# Mutations at the interface between a minibinder and a Knr4/Smi1-like protein

The target is a bacterial Knr4/Smi1-like domain-containing protein.

Target sequence: MVVEFFKKINKGDYKALKISLTKNQIENLMPFYFEGKEEFILFYLTFNGVYFPKGAKISTESFLDVDEDEYYELELEYIYDIEYILEIKEAIKEQSEEVKKFAETHIPFARNAGGNDFFIEIPTGKIKYVSWEYGIEDGLIEVAPSFKDFCGAIEPW

Starting minibinder: QRPSKRLIFALDRAQNQVAREGFSPELRAIRARAKSFEDSARGLARLLSPEHRKAFLAALARESDDPEMVERIISAV

Folding the sequences together gives this model.
Amino acid sequence: MVVEFFKKINKGDYKALKISLTKNQIENLMPFYFEGKEEFILFYLTFNGVYFPKGAKISTESFLDVDEDEYYELELEYIYDIEYILEIKEAIKEQSEEVKKFAETHIPFARNAGGNDFFIEIPTGKIKYVSWEYGIEDGLIEVAPSFKDFCGAIEPW
Amino acid sequence: QRPSKRLIFALDRAQNQVAREGFSPELRAIRARAKSFEDSARGLARLLSPEHRKAFLAALARESDDPEMVERIISAV
């Protein structure tokens, strides 16, 4: 059975970053529980990170109850390989005490070209985005209810 | 001071565009040294090509609740 992660972007518009991992490797590197982790594991069994050479985007309108004039598209460039997830999770703790606390309950797993990050919230599995110029308090945006929904919503740029 | 999502989006698009124009090291330098949104926005405006700069400044003027800041940025470029 073939598991399709990307529903709205064609196979030629993304590339795997690194050799895929075994389930044991994923579980050892990512010991955190969150809702929807099964789909995250299945993803990393297939792709250890993904690059979008022509760019990608996610519209937030499908998952959020917002007015039409507040619809927006978030750009996406990379879904991180697992080793880089762990590296970024540690590195962002050096920014401030606020970000250090945030990193304890959020896993950075993707970014755009401008260097803003997408996160998985522990334990809910909800996908968040942070515009670093505005910080956690003002720059936090809800994106998708799960990692599975996030992947299914990715569109070509 | 809570920015609208449209202002956040405008900043994001400018950052992404600066990176796409080949100025990722300069973008990282701005982010490491900026002490405010205004510092970041000014740096981005200076790096953007004229076409994208005009679009970014127009978005700032439209979406910001701080018109004096926007005028300072426009004057600096």
């Amino acid at each position: 059975m073939v598991v399709e992660f990307f529903k709205k972007i064609n196979k030629g518009d993304y590339k795997a970053l690194k050799i895929s991992l075994t389930k044991n490797q994923i579980e050892n590197l990512m010991p955190f529980y969150f809702e929807g982790k099964e789909e995250f594991i299945l993803f990393y069994l297939t792709f250890n990170g993904v690059y979008f050479p022509k760019g990608a985007k996610i519209s937030t309108e499908s998952f959020l109850d917002v007015d039409e004039d507040e619809y927006y598209e978030l750009e996406l460039e990379y879904i991180y390989d697992i080793e880089y997830i762990l590296e970024i999770k540690e590195a962002i703790k050096e920014q401030s005490e606020e970000v250090k606390k945030f990193a304890e309950t959020h896993i950075p797993f993707a970014r755009n070209a401008g260097g803003n990050d997408f996160f998985i919230e522990i334990p809910t599995g909800k996908i968040k985005y942070v515009s670093w110029e505005y910080g956690i308090e003002d720059g936090l945006i809800e994106v998708a209810p799960s990692f599975k929904d996030f992947c299914g919503a990715i569109e070509p740029w | 001071q809570r920015p609208s999502k449209r202002l956040i989006f405008a900043l994001d698009r400018a950052q992404n565009q600066v990176a796409r124009e080949g100025f990722s090291p300069e973008l990282r330098a701005i982010r490491a040294r900026a002490k405010s949104f205004e510092d970041s926005a000014r740096g981005l405006a200076r790096l953007l090509s004229p076409e994208h700069r005009k679009a970014f400044l127009a978005a700032l003027a439209r979406e910001s609740d701080d018109p004096e800041m926007v005028e300072r940025i426009i004057s600096a470029v």

All structures here are models, and each effect on binding is computed rather than measured in an experiment.

## The polar centre and the target's Tyr134

The first mutant, D12N, has much lower predicted affinity than the starting design. The binder's Asp12, in helix 1, hydrogen-bonds to the target's Asn116, Tyr129 and Ser131. Asparagine keeps the shape but removes the charge, and the mutant cannot be placed reliably on the target. In this sequence, the carboxylate may be needed to hold those donors together.

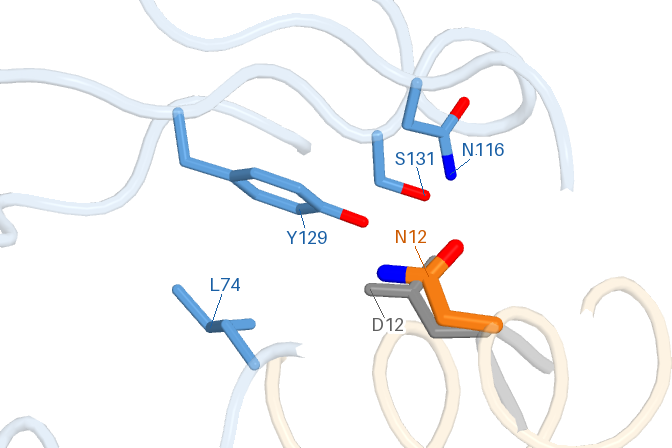
D12N, overlaid on the earlier pose near Asn116, Tyr129 and Ser131, with the old side chain gray, the new one orange and target residues blue. Each close-up shows one of several predicted models, with close polar atoms joined by dashes; a bond that most other predictions lack is treated as absent in the text.

With F37Y, predicted binding is essentially unchanged. Either ring, projecting from helix 3, rests against the target's Tyr134, and the added hydroxyl finds no new partner. The starting design remains the running best.

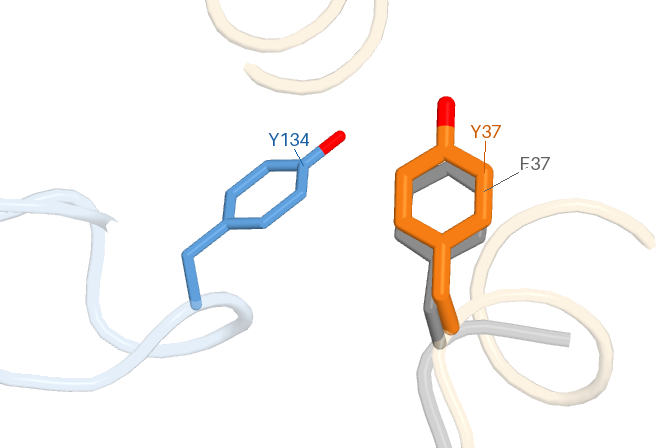
F37Y beside the target's Tyr134.

R31N is predicted to impair binding severely. From helix 2, the binder's Arg31 donates hydrogen bonds to the target's Gly114 backbone and to Asn116. Asparagine is probably too short to reach them, and no dependable arrangement of the complex emerges.

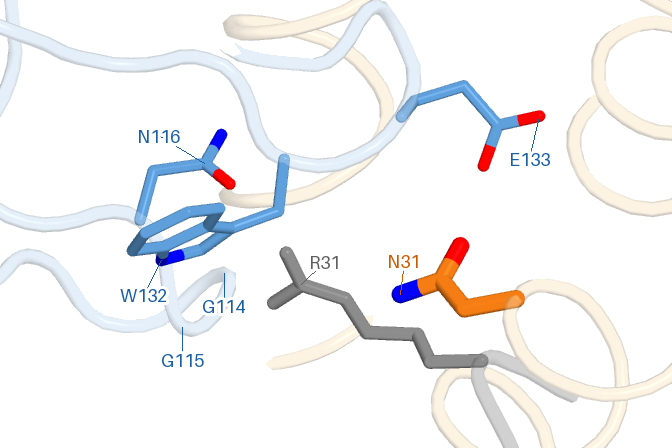
R31N with the target's Gly114, Gly115, Asn116 and Glu133.

Combining I8T with R20Q also lowers predicted affinity sharply, leaving the binder's position uncertain. In helix 1, Ile8 lies against the target's Tyr134, while Arg20 forms a salt bridge with Glu75 and touches Trp157. The mutations remove hydrophobic surface and positive charge respectively, and either could be responsible.

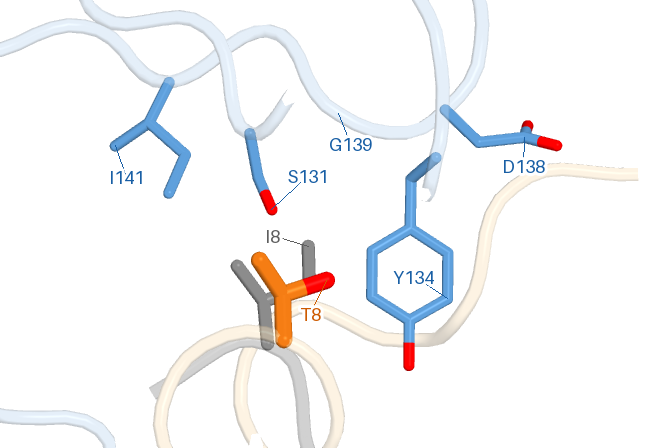
I8T, superimposed on the earlier pose near the target's Tyr134, Asp138 and Ile141.

The pair I8V and D12I is expected to hurt badly. Valine offers less surface to the target's Tyr134, and isoleucine cannot make the side-chain hydrogen bonds of the binder's Asp12. The polar loss seems the greater disturbance, but the mutant has no trustworthy bound structure and the effects cannot be separated.

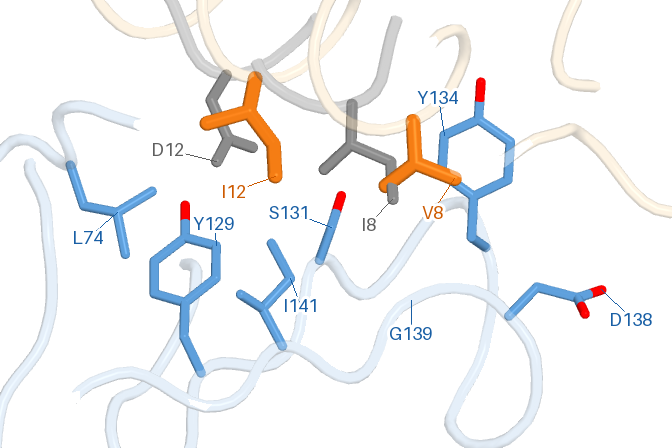
D12I and I8V near the target's Tyr129, Ser131 and Tyr134.

## Helix 1 and the neighbouring contacts of helix 3

N16S improves the modelled interface and becomes the running best. Like the asparagine, the binder's Ser16 hydrogen-bonds to the target's Glu75 and lies against it, although the bond to the Gly114 backbone is absent in this model. Elsewhere, the binder's Arg13 gains a salt bridge with Glu73, Ile8 meets Asp138, and Phe9 takes over from Asp12 in resting against Tyr129. Pro3 and Leu11 lose contacts with the target. The smaller side chain may let helix 1 settle more favorably.

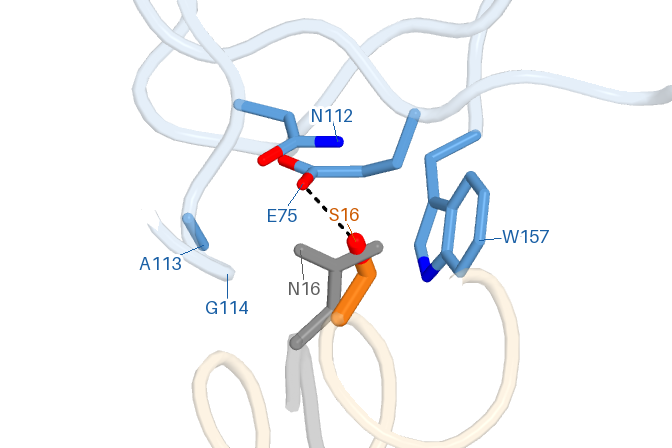
N16S among the target's Glu75, Ala113 and Gly114.

On this background, R6D with F37V reduces predicted binding. The binder's Arg6 lies along the target's Tyr72, whereas aspartate gives up that contact and brings a negative charge close to Glu70. Position 37 only grazes Tyr134 before and after. Repulsion is thus a plausible cause, though the valine cannot be excluded.

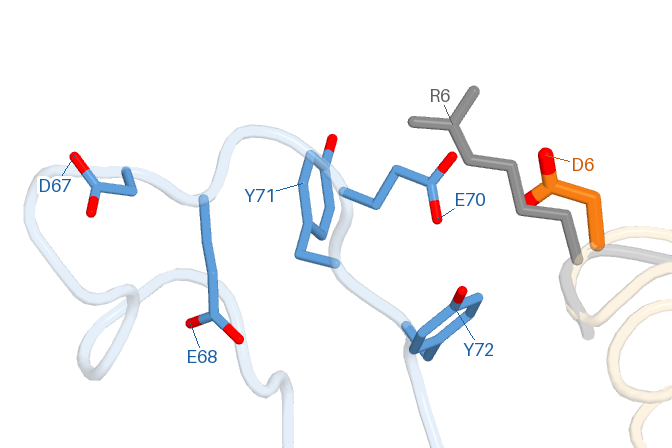
R6D near the target's Asp67, Glu68, Glu70 and Tyr72.

The modelled interface also deteriorates with F37M alone. Methionine makes fuller contact with the target's Tyr134 than the phenylalanine does, so the local packing does not explain the result. Further away, the binder's Lys5 loses a hydrogen bond to the Leu140 backbone, while Phe9 gains contact with Leu74.

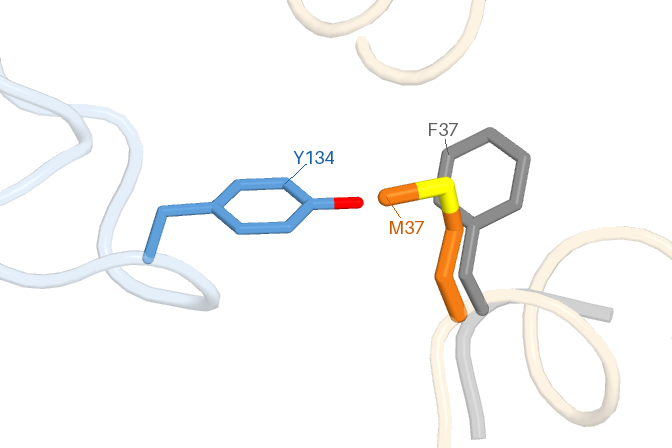
F37M next to the target's Tyr134.

Predicted affinity is far lower for D12W, which yields no credible docked arrangement. The binder's Asp12 still bonds to the target's Asn116, Tyr129 and Ser131 in the running best. A bulky indole is unlikely to fit among these groups or to satisfy them.

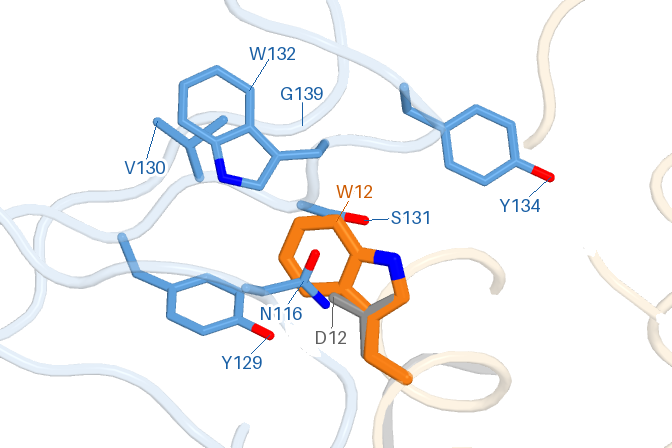
D12W, placed on the earlier pose among the target's Asn116, Tyr129 and Ser131.

Together, R6L and S40P are predicted to impair binding greatly, and the mutant's placement is unresolved. Leucine removes the binder's positive charge beside the target's Tyr72 and its acidic neighbours. Proline removes Ser40's hydrogen bond to the target's Glu133 and may distort helix 3. Neither mutation can be blamed individually.

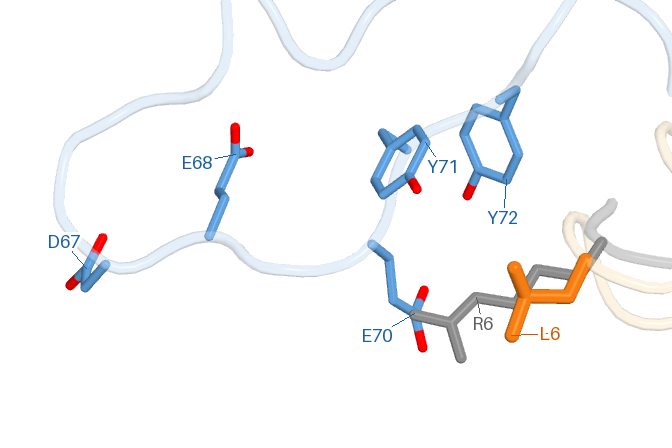
R6L beside the target's Glu68, Glu70 and Tyr72.

## The flanks of the interface

F9V combined with S24R gives much higher predicted affinity, and both mutations enter the running best. The binder's Phe9 spreads across the target's Tyr72, Tyr129, Ser131, Gly139 and Ile141, whereas valine makes a compact contact with Tyr72 and Leu74. In helix 2, Ser24 has no stable partner, but arginine reaches the target's Glu77 for a salt bridge and hydrogen-bonds to the Ala113 backbone. The binder's Gln15 also regains a bond to Asn116 as Asp12 loses its own. Relieved crowding and the new arginine contacts may both contribute.

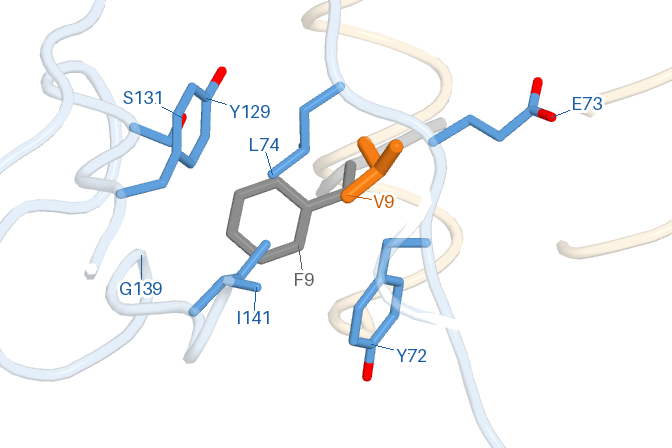
F9V with the target's Tyr72, Leu74, Tyr129 and Ile141.

S40T leaves predicted binding about where it was and is not retained. Threonine preserves the hydroxyl and its hydrogen bond to the target's Glu133. The binder's Gln15 loses its bond to Asn116 and Leu27 its contact with Gly114, with little apparent cost.

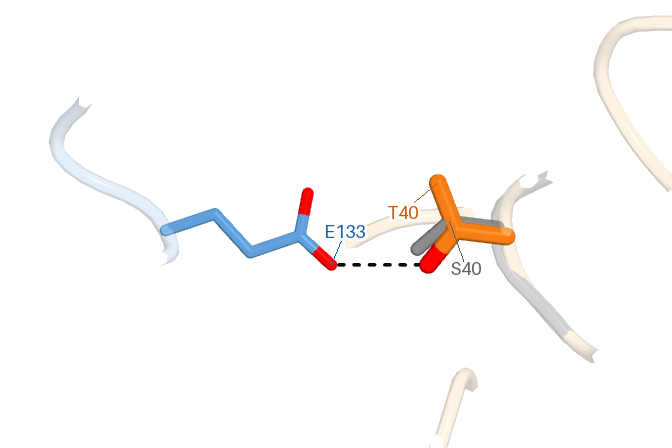
S40T beside the target's Glu133.

P3S, in the binder's N-terminal loop, is expected to hurt. Serine still touches the target's Tyr134, but the binder's Arg2 loses its salt bridge and packing with Asp138, while Lys5 gains a bond to that residue's backbone. Proline's rigidity may be what holds Arg2 in position.

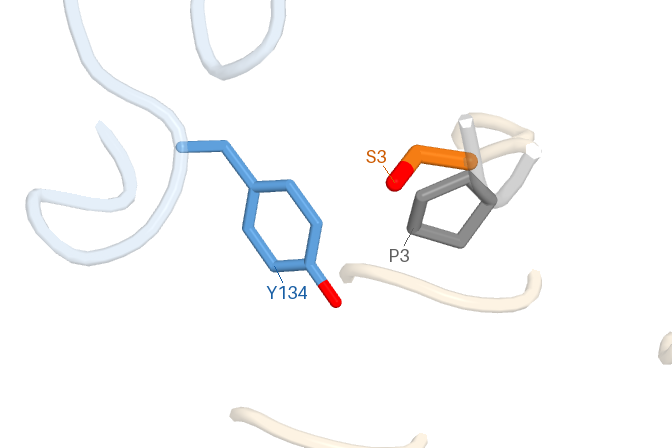
P3S against the target's Tyr134.

## Around the target's Asn116 and Glu133

Predicted binding is improved by D12N together with G43L, and this mutant becomes the running best. Asn12 keeps the aspartate's hydrogen bonds to the target's Tyr129 and Ser131. Position 43 has no lasting target contact as either residue, though leucine might stabilize helix 3. The binder's Arg31 gains a bond to the Gly115 backbone and a salt bridge with Glu133, while Ser40 loses its bond to that glutamate.

D12N alone is strongly unfavorable in the starting design, so its effect appears to depend on context. Either Leu43 or the mutations retained in between could account for the difference.

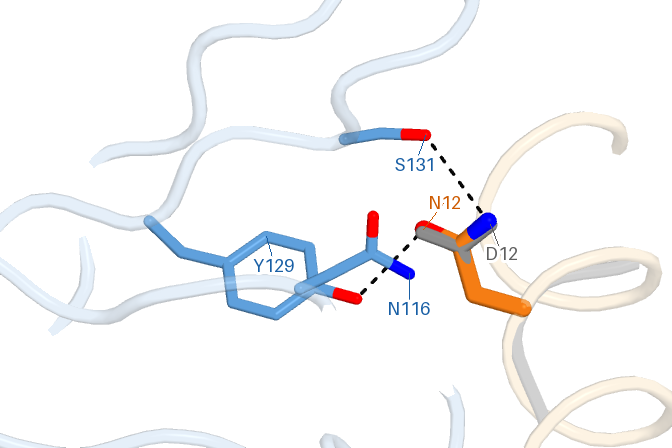
D12N near the target's Asn116, Tyr129 and Ser131.

Q15E lowers predicted affinity. The binder's Gln15, in helix 1, hydrogen-bonds to the target's Asn116 and Glu133. Glutamate loses those bonds and puts a like charge beside Glu133, which probably repels it. The binder's Arg13 also loses its salt bridge with Glu73, and Ser16 a bond to the Gly114 backbone that is present in the running best.

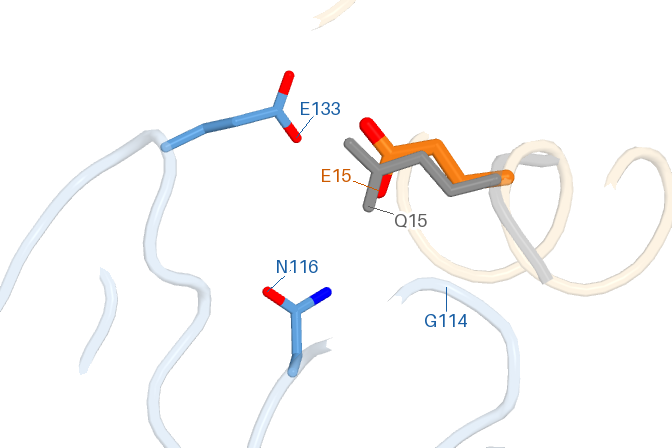
Q15E with the target's Gly114, Asn116 and Glu133.

With Q15H, the modelled interface deteriorates markedly. Histidine merely brushes the target's Gly114 and Glu133, and the binder's Arg20 loses hydrogen bonds to the backbone of Pro53 and Lys54. Since both replacements at position 15 forfeit the glutamine's bonds, the reach and geometry of its amide seem to matter beyond charge alone.

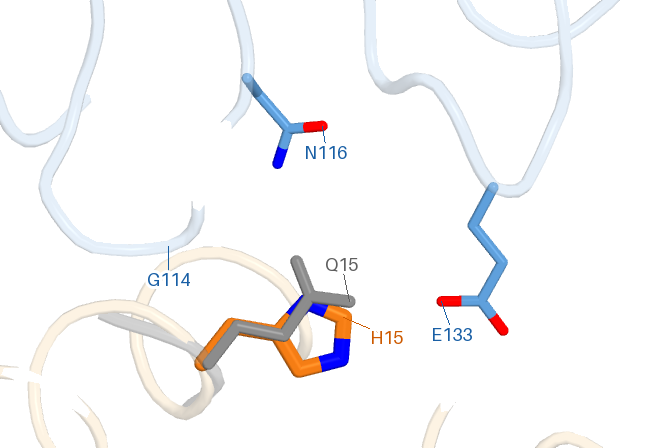
Q15H with the target's Gly114, Asn116 and Glu133.

## What the target asks of a binder

The best design overall carries F9V, D12N, N16S, S24R and G43L. Its interface is modelled with confidence, and its predicted affinity is far higher than that of the starting design.

Final sequence: QRPSKRLIVALNRAQSQVAREGFRPELRAIRARAKSFEDSARLLARLLSPEHRKAFLAALARESDDPEMVERIISAV

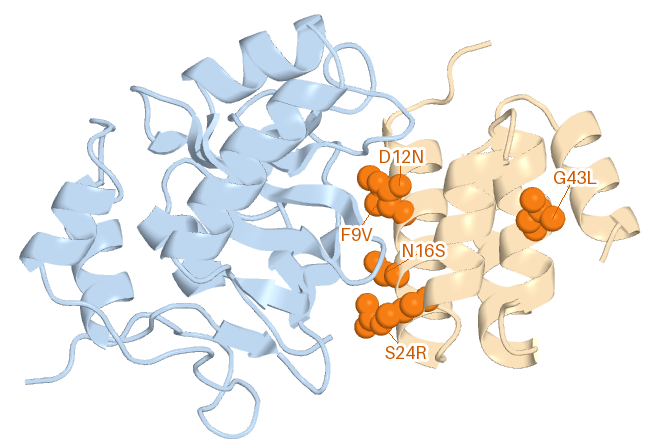
The final complex, with the target pale blue, the binder pale orange and side chains that differ from the start shown as orange spheres.

The predictions favor a precisely fitted polar centre. The binder needs a small hydrogen-bonding residue at position 12 for the target's Tyr129 and Ser131, with the choice of aspartate or asparagine depending on the surrounding sequence. Gln15 bridges Asn116 and Glu133, serine suits position 16 beside Glu75, and the long side chain of Arg31 reaches the Gly114 and Gly115 backbone, Asn116 and Glu133.

Around this centre, the models favor positive charge facing the target's acidic residues: the binder's Arg2 at Asp138, Arg6 at Glu70, Arg13 at Glu73, Arg20 at Glu75 and Glu77, and Arg24 at Glu77. Nonpolar contact comes from the binder's Pro3, Ile8 and Leu11 against Tyr134, and Val9 against Tyr72 and Leu74. The evidence for Val9, Arg24 and Leu43 comes only from paired mutations.

The predictions argue against bulky or hydrophobic residues at binder position 12, acidic residues near the target's Glu70 or Glu133, replacing Gln15 or Pro3, and shortening Arg31. In helix 3, conservative changes are tolerated, but mutants that remove the aromatic ring at position 37 or introduce proline at 40 are expected to bind less well.